Nanobody binder to a thioredoxin family protein from Actinotalea fermentans

The target is a thioredoxin family protein from Actinotalea fermentans, possibly one domain of it, and the binder is a nanobody numbered sequentially along its chain.

Target sequence: MGSDGRVVLYVRAGCHLCATGREVVAGVTEELGVPFNEVDIDVSPSTRSLFGELVPAVTVDGVLVDHWRIDPMRLRRALAGSA

Starting nanobody sequence, the first baseline: QVQLVETGGGLVQPGGSLRLSCTASGFTVEDSLMTWYRQAPGKQRELVAVILPGTDRTNYTDSVRGRFTISRDNTKNMVYLQMNSLKPEDTAVYYCNVVENNSWGQGTQVTVSS

In silico complex, binder last:
Amino acid sequence: MGSDGRVVLYVRAGCHLCATGREVVAGVTEELGVPFNEVDIDVSPSTRSLFGELVPAVTVDGVLVDHWRIDPMRLRRALAGSA
Amino acid sequence: QVQLVETGGGLVQPGGSLRLSCTASGFTVEDSLMTWYRQAPGKQRELVAVILPGTDRTNYTDSVRGRFTISRDNTKNMVYLQMNSLKPEDTAVYYCNVVENNSWGQGTQVTVSS
Repeated sequence: MGSDGRVVLYVRAGCHLCATGREVVAGVTEELGVPFNEVDIDVSPSTRSLFGELVPAVTVDGVLVDHWRIDPMRLRRALAGSA
Repeated sequence: QVQLVETGGGLVQPGGSLRLSCTASGFTVEDSLMTWYRQAPGKQRELVAVILPGTDRTNYTDSVRGRFTISRDNTKNMVYLQMNSLKPEDTAVYYCNVVENNSWGQGTQVTVSS
């Protein structure tokens, strides 16, 4: 099933904060019963260009919610809005 | 209270230029990741440009690289988007945004039409 989740986590190989960011995003999305997609920014020039300085970054509906040290409360608030 | 107000939009011919301004209050632009988005009719908002906190490092979506420049003035607490070589596909409402808030201003309309 596809990549249709509202939540996208952008990561990169060798990114020391990305494992922690993944744990935060996975925890919040599991708690709220919604899926997330993980994207390696280096598989596409456009994601590398836009997110190269920002990984790990999380978007909700295409809007950047947090980056680097992702705050679970901020992600919860973004998802608690109309879905 | 975080507030962002976008100005500087208008109607311009292809190949023209505009400079958008974003006035910020309730937080310090210098310490924040500031962004510009755009939304064309019937489309989802698209992240266009990013300026990193504490530095002048910037990132752009591919369709505007080399044409648009994001910048900030920390003393005025403002962010700018200089848009050059404008194309009809740049027509959209432009919004500035700070990571960490859920609020959006009215945006500023940019229309590129011959």

The complexes are computer models and every binding effect is a prediction scored from those models; nothing here is measured.

The first mutant combines L52→I and N59→D, both in CDR2. In the baseline, L52 lightly contacts the target's E53, L54 and W68, while the N59 side chain hydrogen-bonds to the backbone of the target's L50 and packs against that residue. The pair in the binder is expected to lower affinity for the target by a wide margin. Neither new side chain can be placed reliably in the model. A plausible reason is that aspartate puts a negative charge where a neutral amide was bonding, on a surface that includes the target's acidic E53.

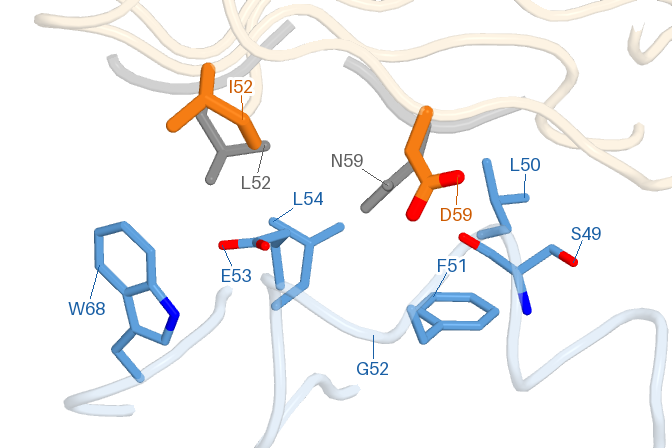
N59→D and L52→I with the target's L50, E53, L54 and W68; old side chains are gray, new ones orange and target residues blue. Only one of the repeated predictions is pictured each time, with dashes for its possible hydrogen bonds; the description keeps to bonds found in a majority of the models.

The next mutant pairs L33→F in CDR1 with N59→K in CDR2. L33 packs on the target's L64 and H67, and N59 holds the same hydrogen bond and packing at the target's L50. Here's the takeaway for L33→F with N59→K: predicted binding deteriorates badly. The model settles on no dependable position for either residue. Lysine is longer than asparagine and charged, so it probably cannot stand in for the compact, neutral side chain at 59, though the pairing leaves the share of each substitution open.

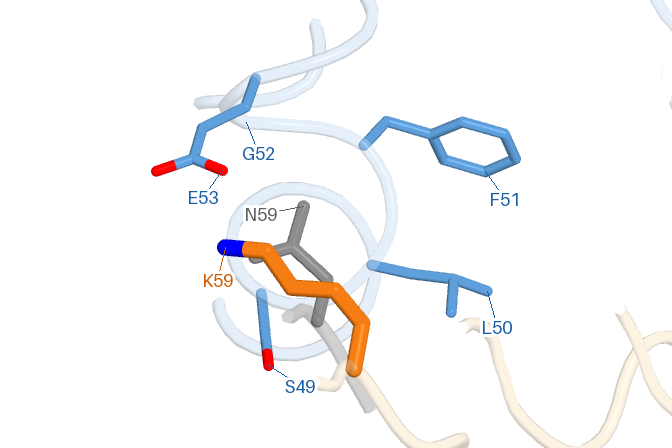
N59→K with the target's L50, G52 and E53.

The third mutant keeps to CDR2, with V50→W and N59→D. V50 packs on the target's L54, and N59 is bonded to L50 as before. The binder bearing both substitutions is predicted to underperform the baseline, by a clear but not extreme margin. W50 does find contacts: it packs on the target's E53 and L54 and hydrogen-bonds to the backbone of L50. D59, however, only grazes the target's S49, and contacts made elsewhere by the binder's L33 and Y60 are lost. The likely reading is that the large aromatic ring's gains don't cover those losses.

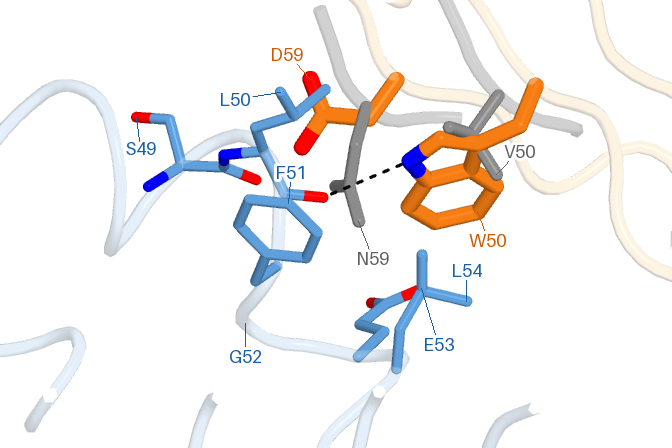
V50→W and N59→D with the target's S49, L50, E53 and L54.

Next come L33→G in CDR1 and V50→L in CDR2. L33 packs on the target's L64 and H67, and V50 on its L54. The pair in the binder is expected to lower affinity for the target severely. Neither new residue has a trustworthy position in the model. Glycine has no side chain, so it presumably gives up the greasy contact L33 makes; whether the longer leucine at 50 also hurts can't be separated here.

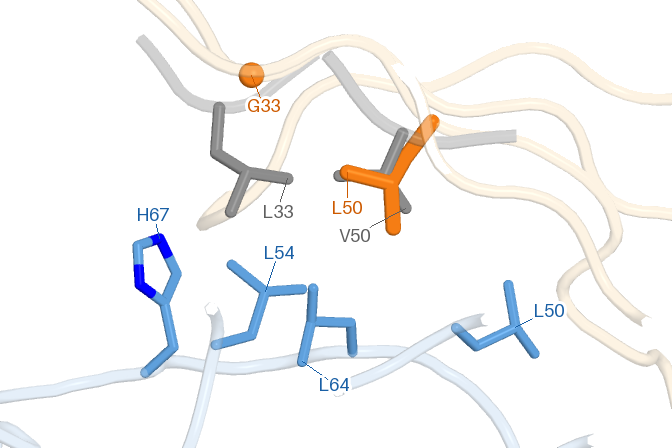
V50→L and L33→G with the target's L50, L54, L64 and H67.

This mutant carries three substitutions: L33→Y in CDR1, plus V99→L and N102→T in CDR3. L33 packs on the target's L64 and H67, V99 packs on L64, and N102 is only just within reach of the target's R77. Here's the takeaway for the trio: binding is predicted to deteriorate sharply. The model is unsure where any of the three new side chains goes. Two of them are larger than what they replace, so crowding around the target's L64 is a reasonable guess, but no more than that.

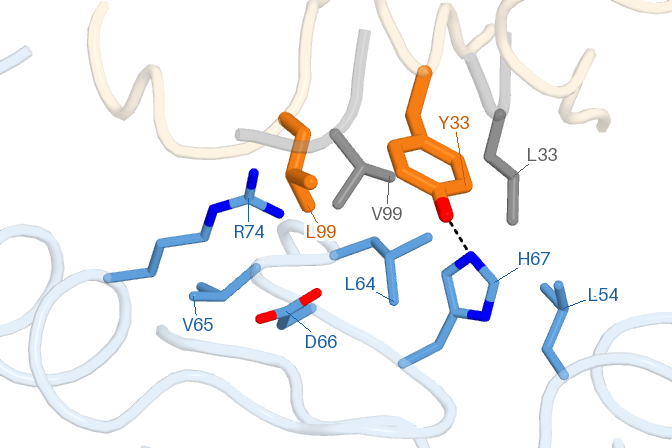
V99→L and L33→Y with the target's L64, V65, H67 and R74.

L33→I is now paired with N102→Y. The old residues are the same leucine, against the target's L64 and H67, and the same asparagine at the edge near R77. The binder bearing both is predicted to underperform the baseline, plainly rather than drastically. Neither isoleucine nor tyrosine gets a confident placement, so the contacts don't explain the result.

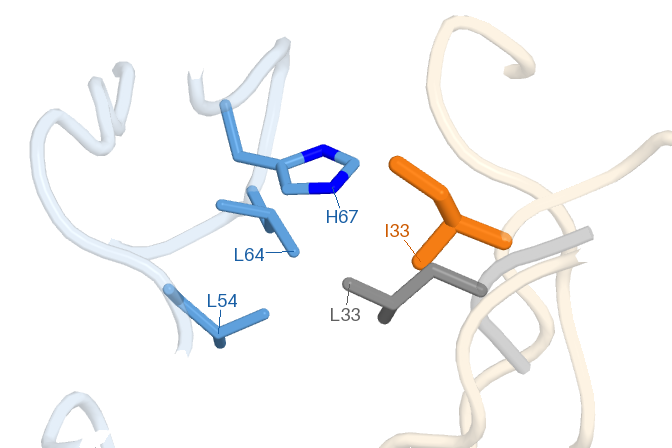
L33→I with the target's L54, L64 and H67.

The next mutant joins R57→Y in CDR2 to V99→W in CDR3. R57 forms a salt bridge with the target's E53, and V99 packs on the target's L64. R57→Y with V99→W in the binder is expected to lower affinity for the target by a large amount. Both aromatic residues lack a settled position in the model. Tryptophan is far bulkier than valine, and the spot beside L64 may simply be too tight for it.

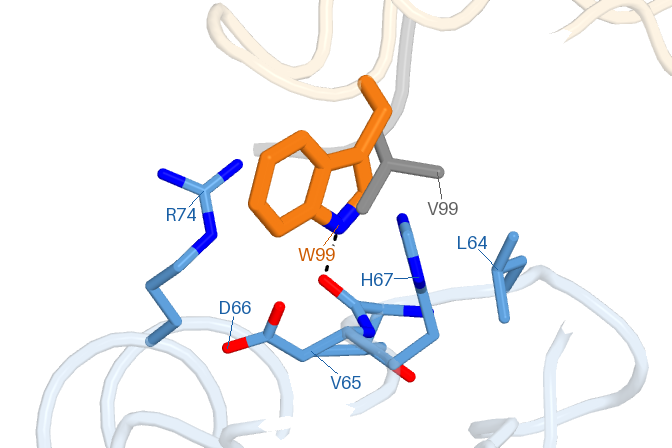
V99→W with the target's L64, V65, H67 and R74.

R57→Y appears again, this time with the gentler V99→L. The contacts at stake are unchanged: the salt bridge to the target's E53 and the packing on L64. Here's the takeaway for R57→Y with V99→L: predicted binding again deteriorates heavily. The model offers no reliable contacts for either. Even leucine's modest extra size may be unwelcome at 99, but R57→Y is common to both mutants and can't be cleared of blame.

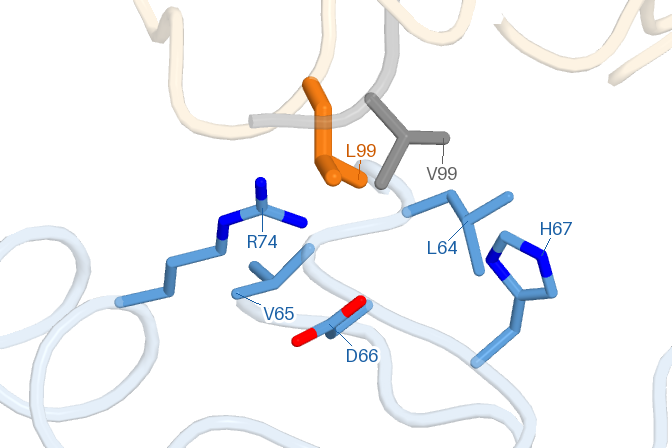
V99→L with the target's L64, V65, D66 and R74.

Three substitutions come together here: L52→E and R57→N in CDR2, and V99→I in CDR3. L52 lies lightly against the target's E53, L54 and W68, R57 pairs with E53, and V99 packs on L64. The binder bearing all three is predicted to underperform the baseline by a wide margin. None of the new side chains is placed with confidence. One likely contributor is charge: the mutant removes a positive residue and adds a negative one near the target's acidic E53.

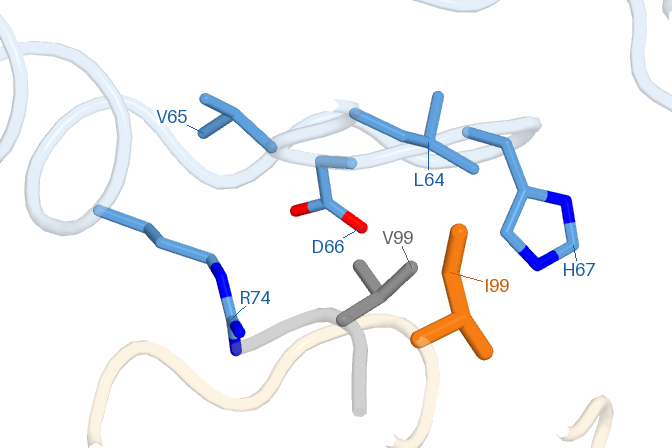
V99→I with the target's L64, V65, H67 and R74.

L33→Y returns, now beside L52→F. In the baseline both leucines face the target, L33 packing on L64 and H67 and L52 lightly meeting E53, L54 and W68. The pair in the binder is expected to lower affinity for the target markedly. The model can't fix either aromatic ring in place. Adding bulk at both positions at once may overfill this part of the interface.

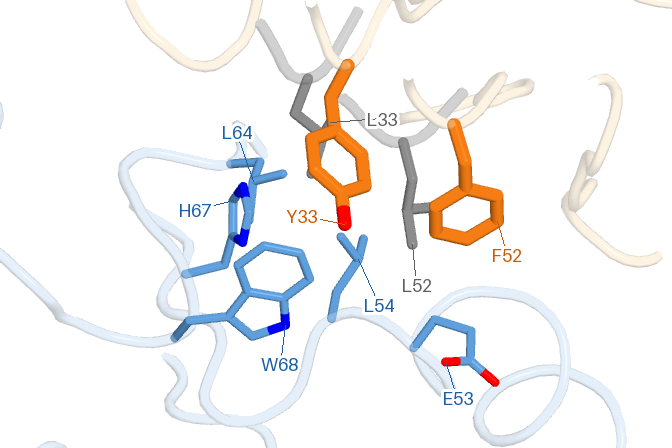
L33→Y and L52→F with the target's L54, L64, H67 and W68.

L33→I is tried next with E100→S in CDR3. L33 packs on the target's L64 and H67; E100 packs on the target's R74 and forms a salt bridge with it. Here's the takeaway for L33→I with E100→S: binding is predicted to deteriorate, by a plain margin. I33 keeps its contact with H67 but not with L64, and the S100 side chain hydrogen-bonds to the backbone of the target's V65. The binder's R65 gains a bond to the backbone of S49, while N59 loses its bond to L50. The lost hydrophobic contact at L64 probably matters, though the two substitutions can't be told apart.

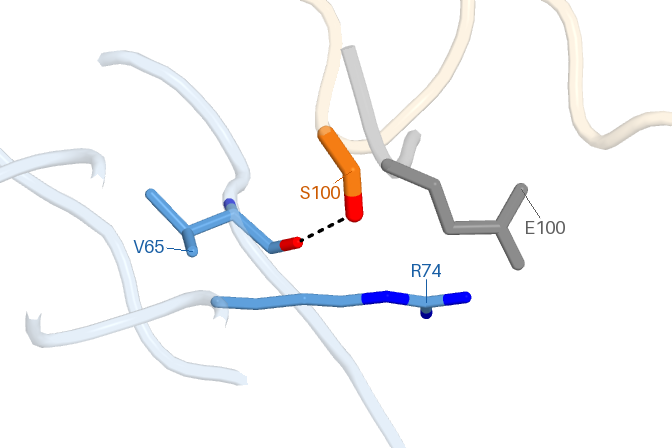
E100→S with the target's V65 and R74.

The next mutant has V50→F in CDR2 and E100→Q in CDR3. V50 packs on the target's L54, and E100 packs on and pairs with R74. The binder bearing both is predicted to perform like the baseline, which therefore stays as it is. F50 touches the target's L50 as well as L54. Q100 still packs on R74 but, being neutral, has no salt bridge. The binder's L47 and Y60 each lose a contact and N59 bonds to the backbone of S49 instead of L50, so gains and losses may roughly cancel.

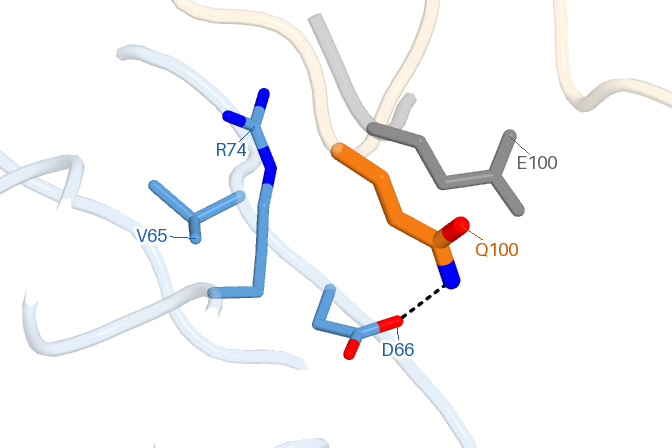
E100→Q with the target's V65, D66 and R74.

This mutant combines L33→F in CDR1 with P53→E and D56→G in CDR2. L33 packs on the target's L64 and H67, while P53 and D56 have no steady contact with the target. The trio in the binder is expected to raise affinity for the target, clearly though not hugely. F33 keeps both of leucine's contacts and adds L54, which its larger aromatic side chain may make possible. The binder's new E53 only skims H67, and G56 touches nothing steadily. There are costs too, including the E100 salt bridge with R74. All three substitutions carry into the baseline, with no way to say which of them helps.

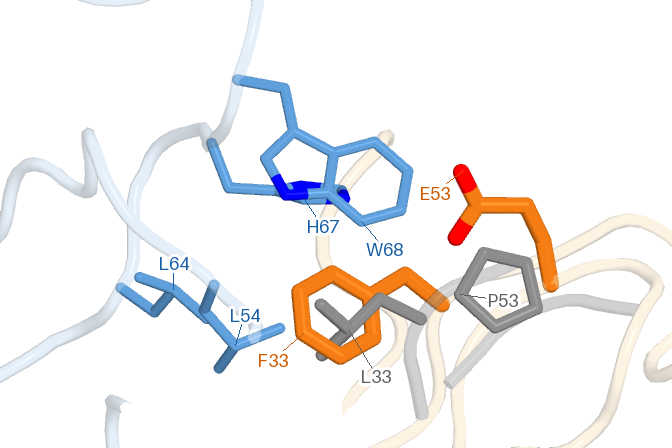
L33→F and P53→E with the target's L54, L64, H67 and W68.

From that baseline, the next mutant makes F33→S and L52→S. F33 packs on the target's L54, L64 and H67, and L52 packs on L54, H67 and W68. Here's the takeaway for the two serines: binding is predicted to improve, by a clear margin. S33 hydrogen-bonds to the target's H67 and packs on it, while S52 keeps only W68. Elsewhere, the binder's V50 now packs on L54 and L64, and N59 packs on L54 while giving up its bond to the backbone of L50. Smaller side chains may leave room for these neighbors to close in. Both serines join the baseline.

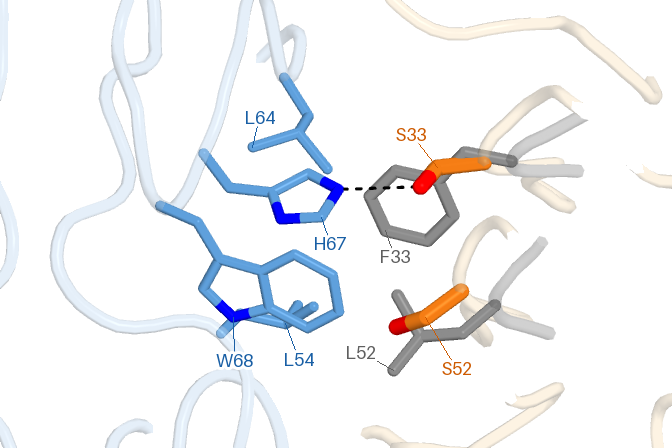
L52→S and F33→S with the target's L54, L64, H67 and W68.

Three substitutions follow: S33→L, S52→R and, in the binder's CDR2, E53→S. S33 bonds to and packs on the target's H67, S52 packs on W68, and the binder's E53 lightly meets W68. The binder bearing all three is predicted to underperform the baseline, by a plain margin. R52 forms a salt bridge with the target's E53 and packs on it and L54, yet V50 loses L64 and N59 loses L54. L33 still packs on H67, but leucine's nonpolar side chain can't replace the hydrogen bond, a likely part of the loss.

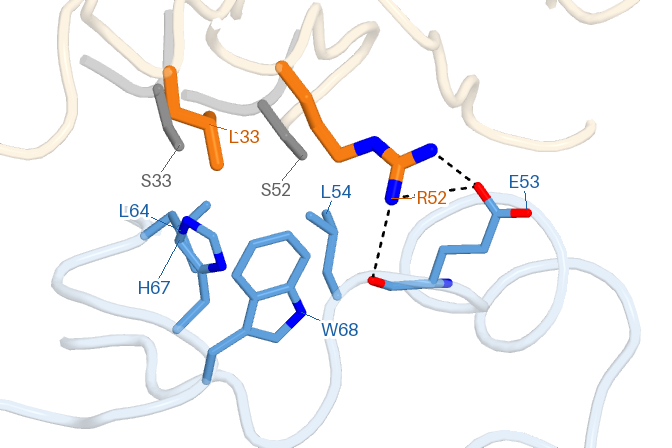
S52→R and S33→L with the target's E53, L54, H67 and W68.

S33→L comes back with E53→P and G56→D, restoring the starting residues at those three positions while S52 stays. S33 bonds to the target's H67, the binder's E53 only brushes W68, and G56 has no steady contact. The trio in the binder is expected to lower affinity for the target greatly. L33 packs on L64 and H67, and the S52 side chain picks up a hydrogen bond to H67. Against that, N59 loses its packing on L50, V99 moves from L64 to R74, and E100 no longer packs on R74. This mix of gains and losses doesn't explain so large a drop.

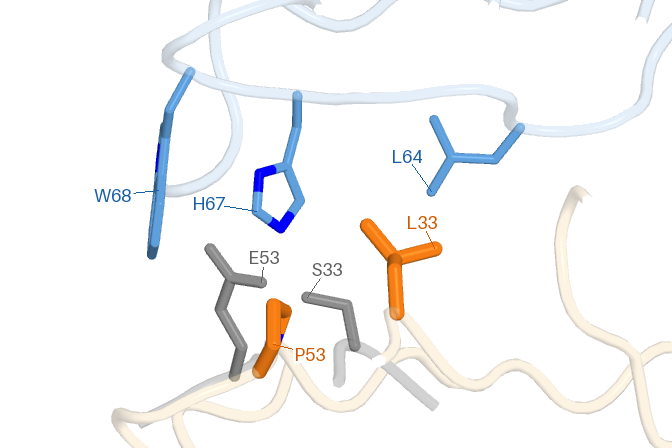
S33→L and E53→P with the target's L64, H67 and W68.

The last mutant replaces two charged residues, R57→S in CDR2 and E100→S in CDR3. R57 holds a salt bridge with the target's E53; E100 packs on R74 and has salt bridges with both R74 and R77. Here's the takeaway for R57→S with E100→S: binding is predicted to improve, again by a clear margin. S57 barely reaches the target's E53, and S100 still packs on R74. The salt bridges are gone, so the direct contacts don't account for the gain; one possibility is that small, neutral serines avoid the cost of stripping water from charged groups. Both substitutions enter the baseline.

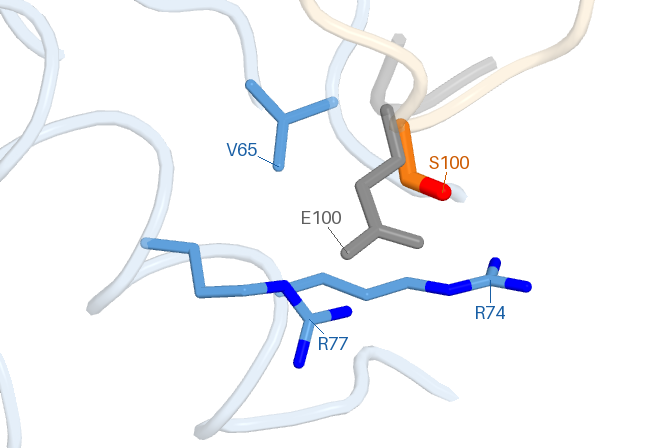
E100→S with the target's V65, R74 and R77.

This final baseline is the overall best, and it is predicted to bind far better than the starting nanobody. It carries L33→S, L52→S, P53→E, D56→G, R57→S and E100→S, and its modelled interface is confident.

Final nanobody sequence: QVQLVETGGGLVQPGGSLRLSCTASGFTVEDSSMTWYRQAPGKQRELVAVISEGTGSTNYTDSVRGRFTISRDNTKNMVYLQMNSLKPEDTAVYYCNVVSNNSWGQGTQVTVSS

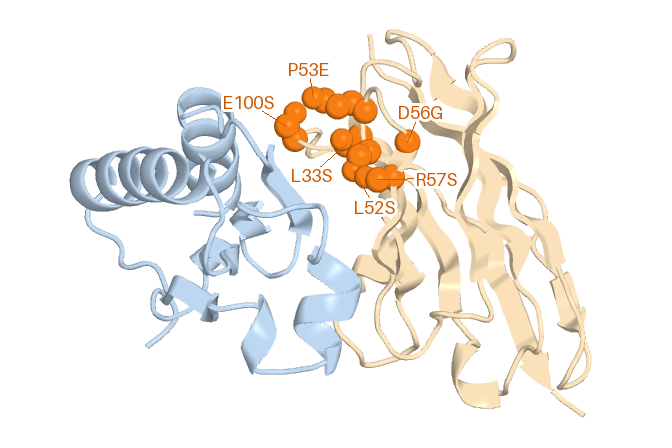
The whole final complex, with the target pale blue, the binder pale orange and the side chains that differ from the start shown as orange spheres.

What the predictions favor for this target is a compact, mostly neutral surface on the binder. The hydrophobic core of the interface rests on V50 against the target's L54 and L64, V99 against L64 and V65, and the framework residues Y37, L47 and W104 against V63 and L50. Valine is the safest choice at 99: leucine, isoleucine and tryptophan all appear only in mutants with large predicted losses, though always alongside other substitutions. At 50, phenylalanine is tolerated in its one pairing, while leucine and tryptophan occur only in losing ones.

Position 33 favors a small polar side chain that can bond to the target's H67, at least with serine also at 52. Phenylalanine there is part of one gain and one large loss, so context matters; glycine, isoleucine and tyrosine fare poorly in every combination tried. Asparagine is worth keeping at 59, where it packs on the target's L50, E53 and L54 and bonds to the backbone of G52 and E53. Both charged replacements coincide with losses.

Salt bridges are not a dependable guide here. Serines at 57 and 100 together improve the prediction despite losing them, and an added arginine at 52 forms one in a mutant that loses ground. Serine at 100 also appears in a losing pair with isoleucine at 33, so its benefit isn't guaranteed in every setting. The things to avoid are extra bulk beside the target's L64, charge at 59, and trading away the bond to H67 for a greasy side chain at 33.